# Tuning a minibinder, one step at a time

The target is a dinitrogenase iron-molybdenum cofactor biosynthesis domain-containing protein from Symbiobacterium thermophilum.

Target sequence: MFALKGVQPVRIAVTALQPGPDSSVARALDRAPYLVVYDTATGTWQALDNRPVRKVSGCPADAAAELLERHRVDVLLTGTYGPAAYRALQDRFIRVRDGAAGTVRHAVSRFLQPAKATRHHHFQ

Starting binder: MTEEERFRRILQEALRRLARHKREKGPAAARRLMERYMRTQTDGLSEEQRAQVEREMRRVLRA

Predicted complex (target, then binder):
């Protein structure tokens, strides 16, 4: 489904506790130590150090969203997000999805599957 | 709310954000933001609506 968005490559970031695709998903953008990016065009993973955003004098969520924008991220997967994170991402036209859990790799895999394959019971 | 009203509201909000980004980060950054929008946020739009979005956003960049 979302893989059909104009057949364009998509760069997907996931909030992560460690800098790799086998890391557990971290709960929130502004507190996650890492952002792990999957590039669907190349099939490669890249880890970004997000720890500096907690040290900014302004809004950490805005700093994290700017980091994502600089790395051409289109979609963020995270455990949860608050109003500041949502606003910062919307200001940069970065889509966000909550409810990510398990490993980074698992979260990306679920996001890339057709919607009817992942929701179990009420998709027809 | 009608689908047309929702489209117009979403577009106006996007144009305001683009204009703010241009003021805060400059025209080159704003152009990259427009390109992101066209790539990621227009999936459900008709060809006419997509052309309207692009036209309006380019107007903001030139202003």
């Amino acid at each position: 489904m979302f893989a059909l968005k104009g057949v364009q490559p998509v760069r997907i970031a996931v909030t992560a506790l460690q800098p790799g695709p086998d890391s557990s998903v971290a709960r929130a953008l502004d507190r996650a130590p890492y952002l792990v990016v999957y590039d669907t065009a190349t099939g490669t993973w890249q880890a970004l150090d997000n720890r500096p955003v907690r040290k900014v004098s302004g809004c950490p969520a805005d700093a994290a969203a700017e980091l994502l924008e600089r790395h051409r991220v289109d979609v963020l997967l995270t455990g949860t997000y608050g109003p500041a994170a949502y606003r910062a991402l919307q200001d940069r036209f970065i889509r966000v999805r909550d409810g990510a859990a398990g490993t980074v790799r698992h979260a990306v895999s679920r996001f890339l599957q057709p919607a009817k394959a992942t929701r179990h019971h009420h998709f027809q | 709310m009608t689908e047309e009203e929702r489209f117009r509201r979403i577009l106006q909000e996007a144009l305001r954000r683009l204009a703010r980004h241009k003021r805060e980060k400059g025209p080159a950054a704003a152009r990259r933001l427009m390109e992101r929008y066209m790539r990621t946020q227009t999936d459900g739009l008709s060809e006419e609506q997509r052309a309207q979005v692009e036209r309006e956003m380019r107007r903001v960049l030139r202003a």

Every structure and every effect on binding described here comes from computation, not from an experiment.

## The binder's second helix and the loop after it

Q: Should the binder mutation Asp43Ala go into the affinity-maturation round?

A: It is optional; predicted binding is about the same. Asp43, in the loop after the second helix, forms a salt bridge with target Arg95. Alanine makes no lasting contact, and the binder shifts position. The bridge appears dispensable, and the starting design stays.

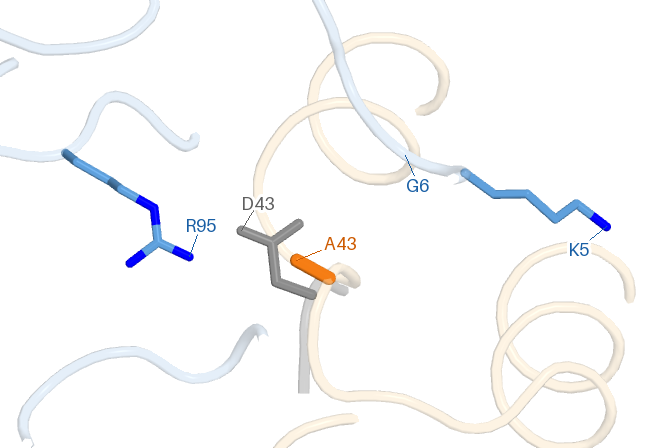
Asp43Ala near target Lys5, Gly6 and Arg95, with the old side chain gray, the new one orange and target residues blue. These views use one predicted model apiece and draw its polar contacts as dashes; the text follows the consensus of the predictions, so the two can differ.

Q: Does the Arg39Glu/Gln41Glu/Asp43Lys variant represent an improvement in binding?

A: No, it is a large predicted regression, with no reliable placement on the target. In the starting design, Arg39 rests against target Gln8 and pairs with Asp74, while Gln41 hydrogen-bonds to the target's Phe93 backbone. Reversing the charges at 39 and 43 could turn attraction to target Asp74 and Arg95 into repulsion, though no mutation is tested alone.

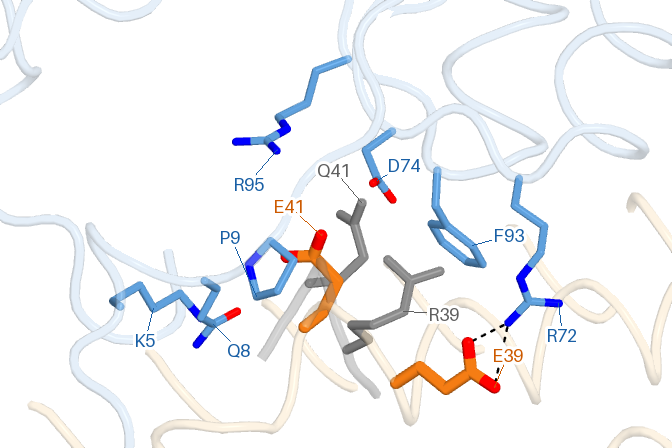
Gln41Glu and Arg39Glu with target Gln8, Asp74, Phe93 and Arg95.

Q: How does binding shift, if at all, with Lys25Met/Leu33Lys/Gln41Asn?

A: It shifts sharply downward in the prediction, and the binding arrangement becomes uncertain. First-helix Lys25 normally pairs with target Glu66, and second-helix Leu33 lies against target Arg92 and Phe93. Lysine at 33 would bring positive charge to a greasy contact beside an arginine. Uncharged Met25 and the shorter Asn41 may also contribute.

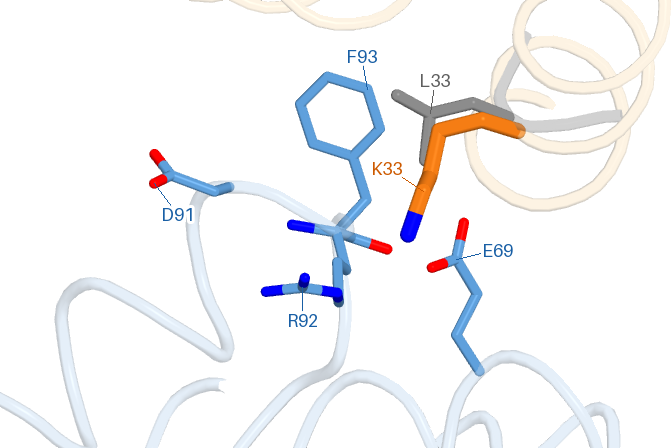
Leu33Lys, overlaid on the earlier design's pose, near target Arg92 and Phe93.

Q: Does Glu24Gly/Thr40Ala/Asp43Arg confer improved recognition of the target?

A: No, predicted recognition is much worse, and no convincing complex emerges. Binder Glu24 has no stable contact to lose, but Thr40 sits against target Asp74 and uses its backbone to hydrogen-bond with Arg95. Alanine may fill that spot poorly, Arg43 may repel target Arg95, and glycine may loosen the first helix. The starting design remains the best so far.

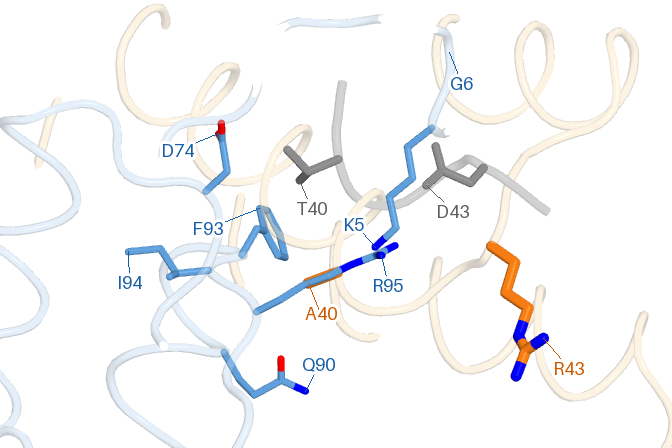
Thr40Ala and Asp43Arg, overlaid on the earlier pose, with target Asp74, Phe93 and Arg95.

## The margins of the interface

Q: Should Glu24Arg/Arg32Asn/Val53Ala go into the maturation round?

A: Yes; it is predicted to boost binding and becomes the best design so far. None of the original residues, one in each binder helix, holds a steady contact, and afterward only Asn32 grazes target Arg72. Elsewhere, binder Thr40 gains a hydrogen bond to the target's Phe93 backbone, while Arg39 stops leaning on Gln8. Removing a positive charge near target Arg72 might help, but the credit belongs to the set.

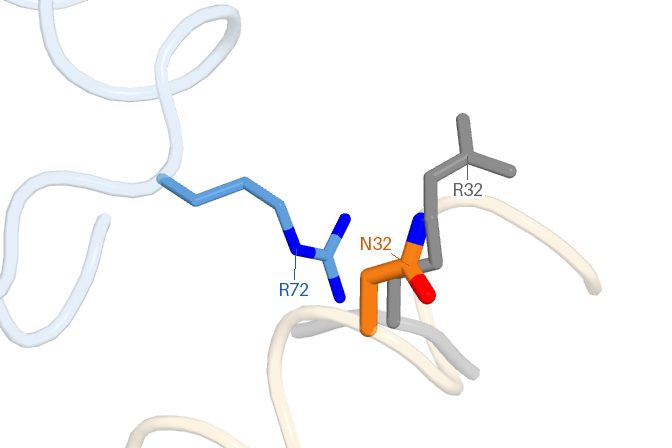
Arg32Asn beside target Arg72.

Q: Is Lys25Met/Glu47Asp an improvement?

A: No, it is a predicted regression and is dropped. Binder Lys25 forms a salt bridge with target Glu66, despite lying near positively charged Arg92; methionine only brushes Glu66. Position 47, in the third helix, has no lasting contact either way, so the lost charge pair is the likelier cause.

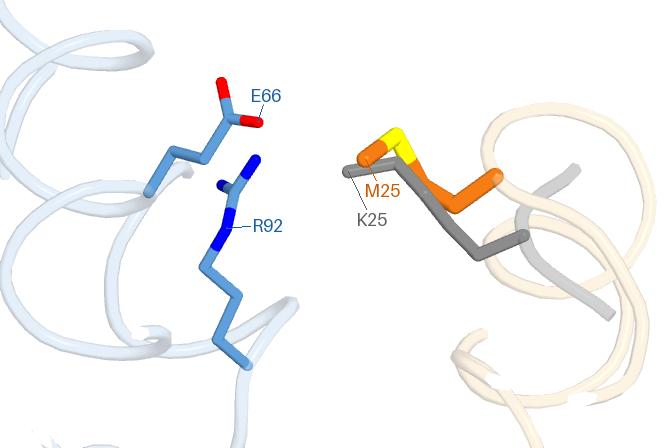
Lys25Met with target Glu66 and Arg92.

## Facing target Asp74 and Phe93

Q: Which way does binding move with Thr40Leu?

A: Steeply downward, the prediction says, leaving no dependable placement. In the best design so far, Thr40 nestles against target Asp74 and hydrogen-bonds with the Phe93 backbone and with Arg95. Leucine is bulkier and has no hydroxyl. As the only mutation here, it suggests that this spot suits a small polar side chain.

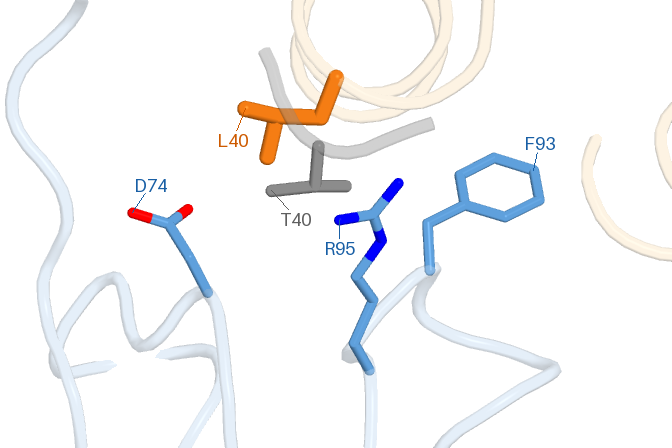
Thr40Leu with target Asp74, Phe93 and Arg95.

Q: Does Arg20Met/Tyr37Phe/Glu47Asp improve recognition?

A: No; predicted recognition is essentially unchanged, and the set is not kept. First-helix Met20 gives up arginine's salt bridge to target Asp91. Binder Phe37 lies against target Phe93 just as tyrosine does, and Asp47 makes no steady contact. Unless effects cancel, neither that bridge nor the tyrosine hydroxyl matters much. Glu47Asp also looks harmless here, which points further to Lys25Met in the earlier pair.

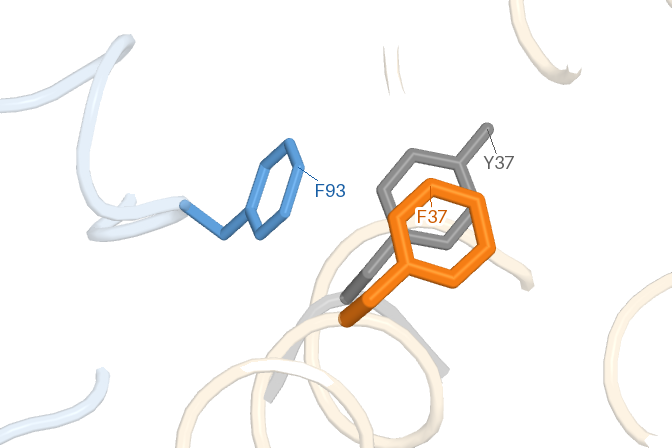
Tyr37Phe against target Phe93.

Q: Does Arg39Phe/Asp43Arg belong in the maturation round?

A: No; it is expected to undermine binding severely, and the model finds no trustworthy arrangement. Phenylalanine cannot reproduce Arg39's salt bridge to target Asp74, and Arg43 puts a positive charge where aspartate pairs with target Arg95. Since alanine is tolerated at 43, losing that second bridge alone is unlikely to explain the drop.

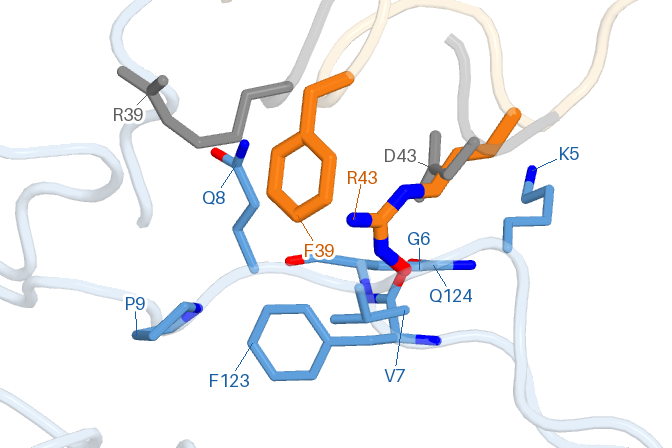
Asp43Arg and Arg39Phe with target Lys5, Gly6, Val7, Gln8 and Pro9.

## Along the binder's first helix

Q: Does His21Gly/Lys25Arg represent an improvement?

A: Yes, a predicted improvement, making this the best design so far. Binder His21 hydrogen-bonds to target Glu69, and glycine gives that up. Arg25 takes over Glu69 with a salt bridge, replacing lysine's bridge to Glu66, and stays near target Arg92. Binder Arg17 loses its hydrogen bond to the target's Gln90 backbone. Removing histidine may make room for arginine, but the two effects cannot be separated.

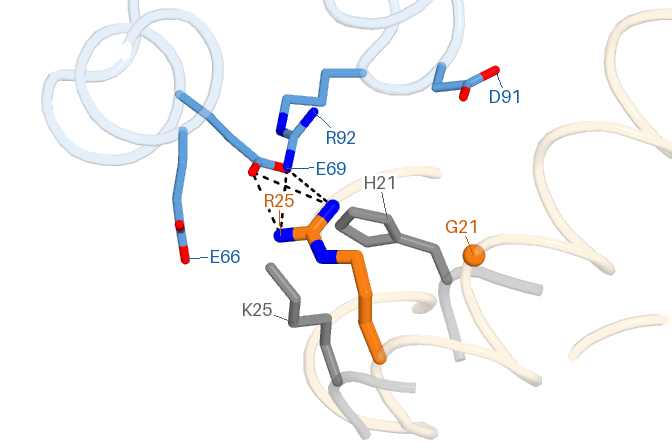
Lys25Arg and His21Gly with target Glu66, Glu69 and Arg92.

Q: Can you tell me how binding shifts with Ile10Thr?

A: It shifts upward in the prediction, and Thr10 joins the best design so far. Neither residue steadily touches the target. Binder Arg39 gains a hydrogen bond to the target's Pro9 backbone, while Arg36 loses its packing against target Phe93 and Gln41 its hydrogen bond to that residue's backbone. The effect is presumably indirect; the contacts do not clearly explain it.

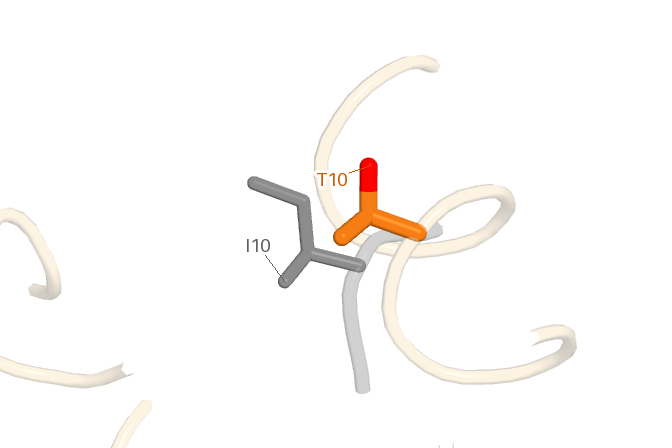
Ile10Thr, with no target residue near enough to draw.

Q: Does Arg25Gly confer better recognition?

A: No, predicted recognition worsens, so Arg25 stays. Glycine abandons the salt bridge to target Glu69, and binder Arg39 loses its bond to Pro9. Binder Arg17 and Arg36 gain packing against target Asp91 and Phe93, respectively, but Arg24 moves near the like-charged Arg92. Together with the methionine result, this suggests that position 25 benefits from a positive charge reaching a target glutamate.

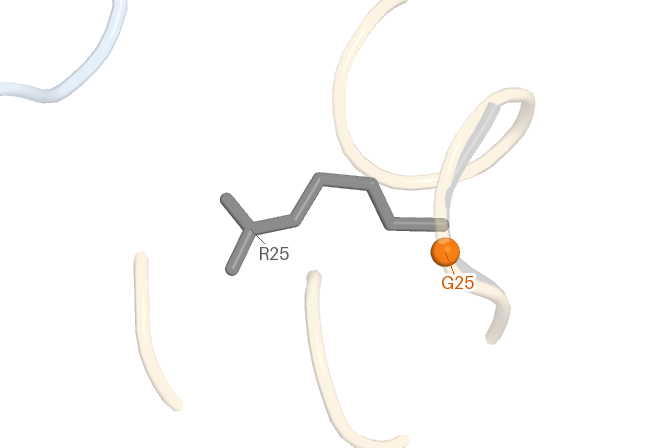
Arg25Gly, with the old binder overlaid on the new pose and no target residue near enough to draw.

Q: Should Arg25Thr/Leu33Phe go forward into maturation?

A: No; it is predicted to weaken binding greatly, with no credible docking. Threonine cannot form the salt bridge to target Glu69, and phenylalanine may crowd the place where leucine meets target Arg92 and Phe93. The drop exceeds that for Arg25Gly alone, which casts suspicion on Phe33 without isolating it.

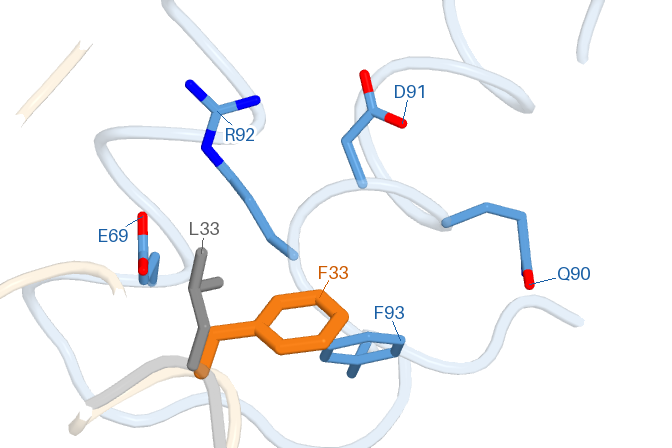
Leu33Phe, overlaid on the earlier pose, with target Arg92 and Phe93.

## The far end of the second helix

Q: Is the Arg39Asp variant an improvement?

A: No, it is a major predicted regression. By now, binder Arg39 hydrogen-bonds to target Gln8 and the Pro9 backbone, and both rests against and pairs with Asp74. Aspartate merely skims Gln8. Binder Arg17 and Thr40 also lose contacts with target Phe93, although Gln41 regains its hydrogen bond there. A short acid seems a poor substitute for a long, positive hydrogen-bond donor facing Asp74.

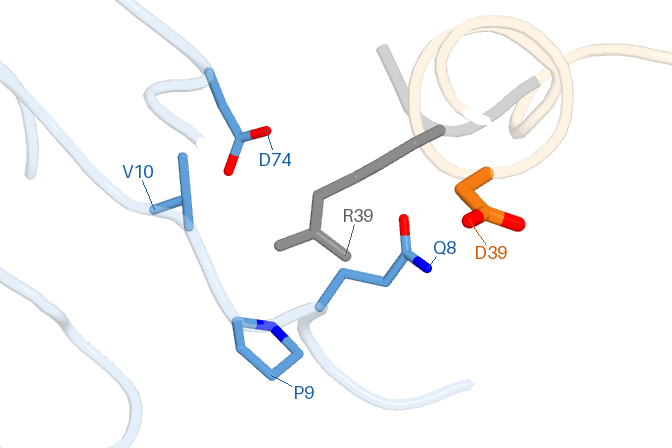
Arg39Asp with target Gln8, Pro9, Val10 and Asp74.

Q: How does binding respond to Leu11Asn/Thr40Leu/Asp43Pro?

A: Predicted binding falls a long way, and the binder's position is unresolved. Thr40Leu, which disturbs the contact with target Asp74, Phe93 and Arg95, is already very damaging alone and may be enough. Pro43 cannot pair with target Arg95 and constrains the loop. First-helix Leu11 has no steady target contact, so any role for Asn11 is unclear.

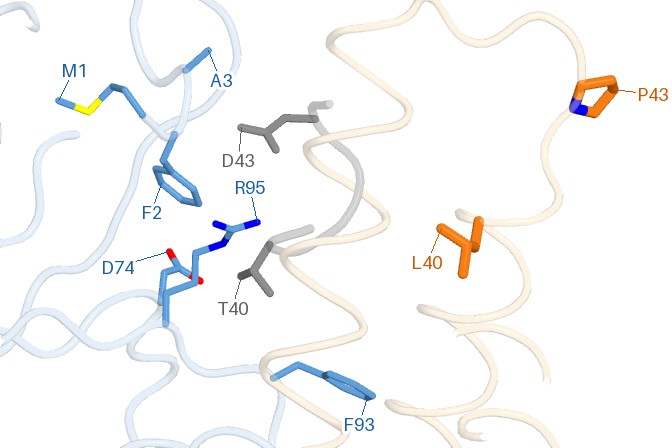
Thr40Leu and Asp43Pro, overlaid on the earlier pose, with target Asp74, Phe93 and Arg95.

Q: Does Arg36Trp/Tyr37Ile/Arg39Asn confer improved recognition?

A: No, modelled recognition deteriorates badly, with no well-defined complex. Binder Arg36 hydrogen-bonds to the backbone of target Val73 and Arg92, which rigid tryptophan is unlikely to match. Ile37 removes the aromatic ring beside target Phe93, and Asn39 lacks the charge to pair with Asp74. Any of these could contribute.

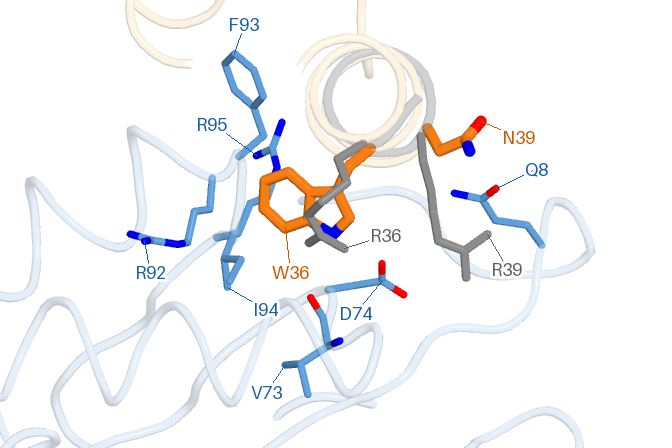
Arg36Trp and Arg39Asn, overlaid on the earlier pose, with target Gln8, Val73, Asp74 and Arg92.

Q: Should Gln41Ala/Asp43Arg enter the maturation round?

A: No; it is expected to undermine binding heavily. Ala41 loses glutamine's packing against target Phe93, and Arg43 leans on target Gln8 instead of pairing with Arg95. Binder Arg36 regains packing against Phe93, but Thr40 loses its hydrogen bonds to Phe93 and Arg95, and Arg39 its bond to Pro9. The pair appears to unseat its neighbors, with neither mutation singled out.

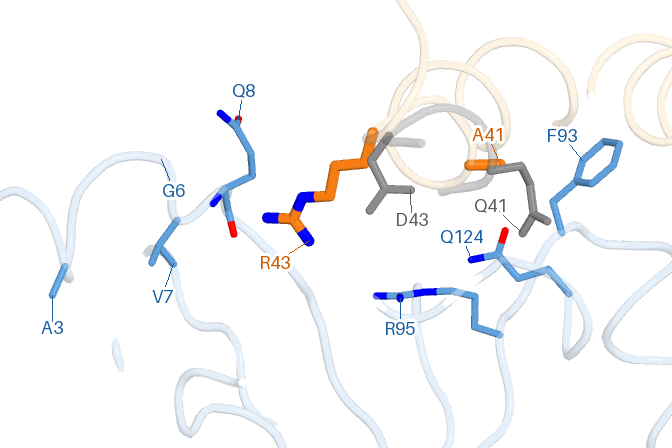
Asp43Arg and Gln41Ala with target Gln8, Phe93 and Arg95.

Q: Does Arg36His/Tyr37Trp/Thr40Gln represent an improvement?

A: No, it is a large predicted regression, and the binder shifts position. His36 only brushes the target backbone sites that arginine bonds to, along with nearby residues. Trp37 still meets target Phe93, and Gln40 still bonds to its backbone but loses Asp74 and Arg95. Binder Arg17 loses its bridge to target Asp91, Gln41 leaves Phe93, and Arg39 loses Pro9 and approaches the like-charged Arg72. The bulkier residues at 37 and 40 may be displacing the helix.

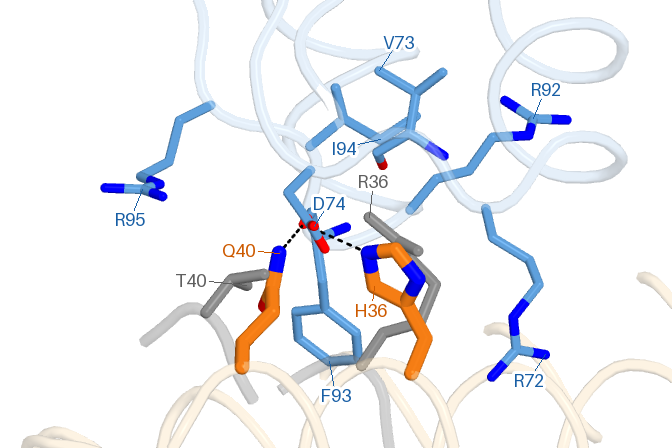
Arg36His and Thr40Gln with target Val73, Asp74, Arg92, Phe93 and Arg95.

## What this target wants

The best design overall carries Ile10Thr/His21Gly/Glu24Arg/Lys25Arg/Arg32Asn/Val53Ala. Its modelled interface is confident, and it is predicted to bind far better than the starting design.

Final binder: MTEEERFRRTLQEALRRLARGKRRRGPAAARNLMERYMRTQTDGLSEEQRAQAEREMRRVLRA

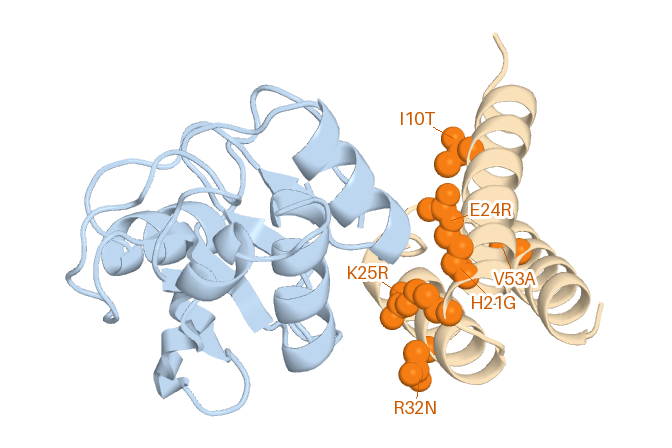
The final complex, with the target pale blue, the binder pale orange and side chains that differ from the start as orange spheres.

The predictions favor a binder that surrounds target Phe93, here with Ala14, Arg17, Leu33, Tyr37 and Gln41. Leucine at 33 and tyrosine or phenylalanine at 37 are the supported choices, though the alternatives appear only in combinations.

Around that patch, they favor arginine at 39 for target Asp74, Gln8 and Pro9, small polar threonine at 40, and a positive side chain at 25, with arginine reaching target Glu69 alongside Gly21. Arg36 looks worth keeping for its bonds to the target backbone. The salt bridges from binder Arg20 and Asp43 seem individually expendable, and gains can come from positions with little direct contact.

The predictions argue against an acid at 39, bulk at 40 and removing the charge at 25. A positive residue at 43, near target Arg95, is also best avoided: every combination containing one is predicted to bind much worse.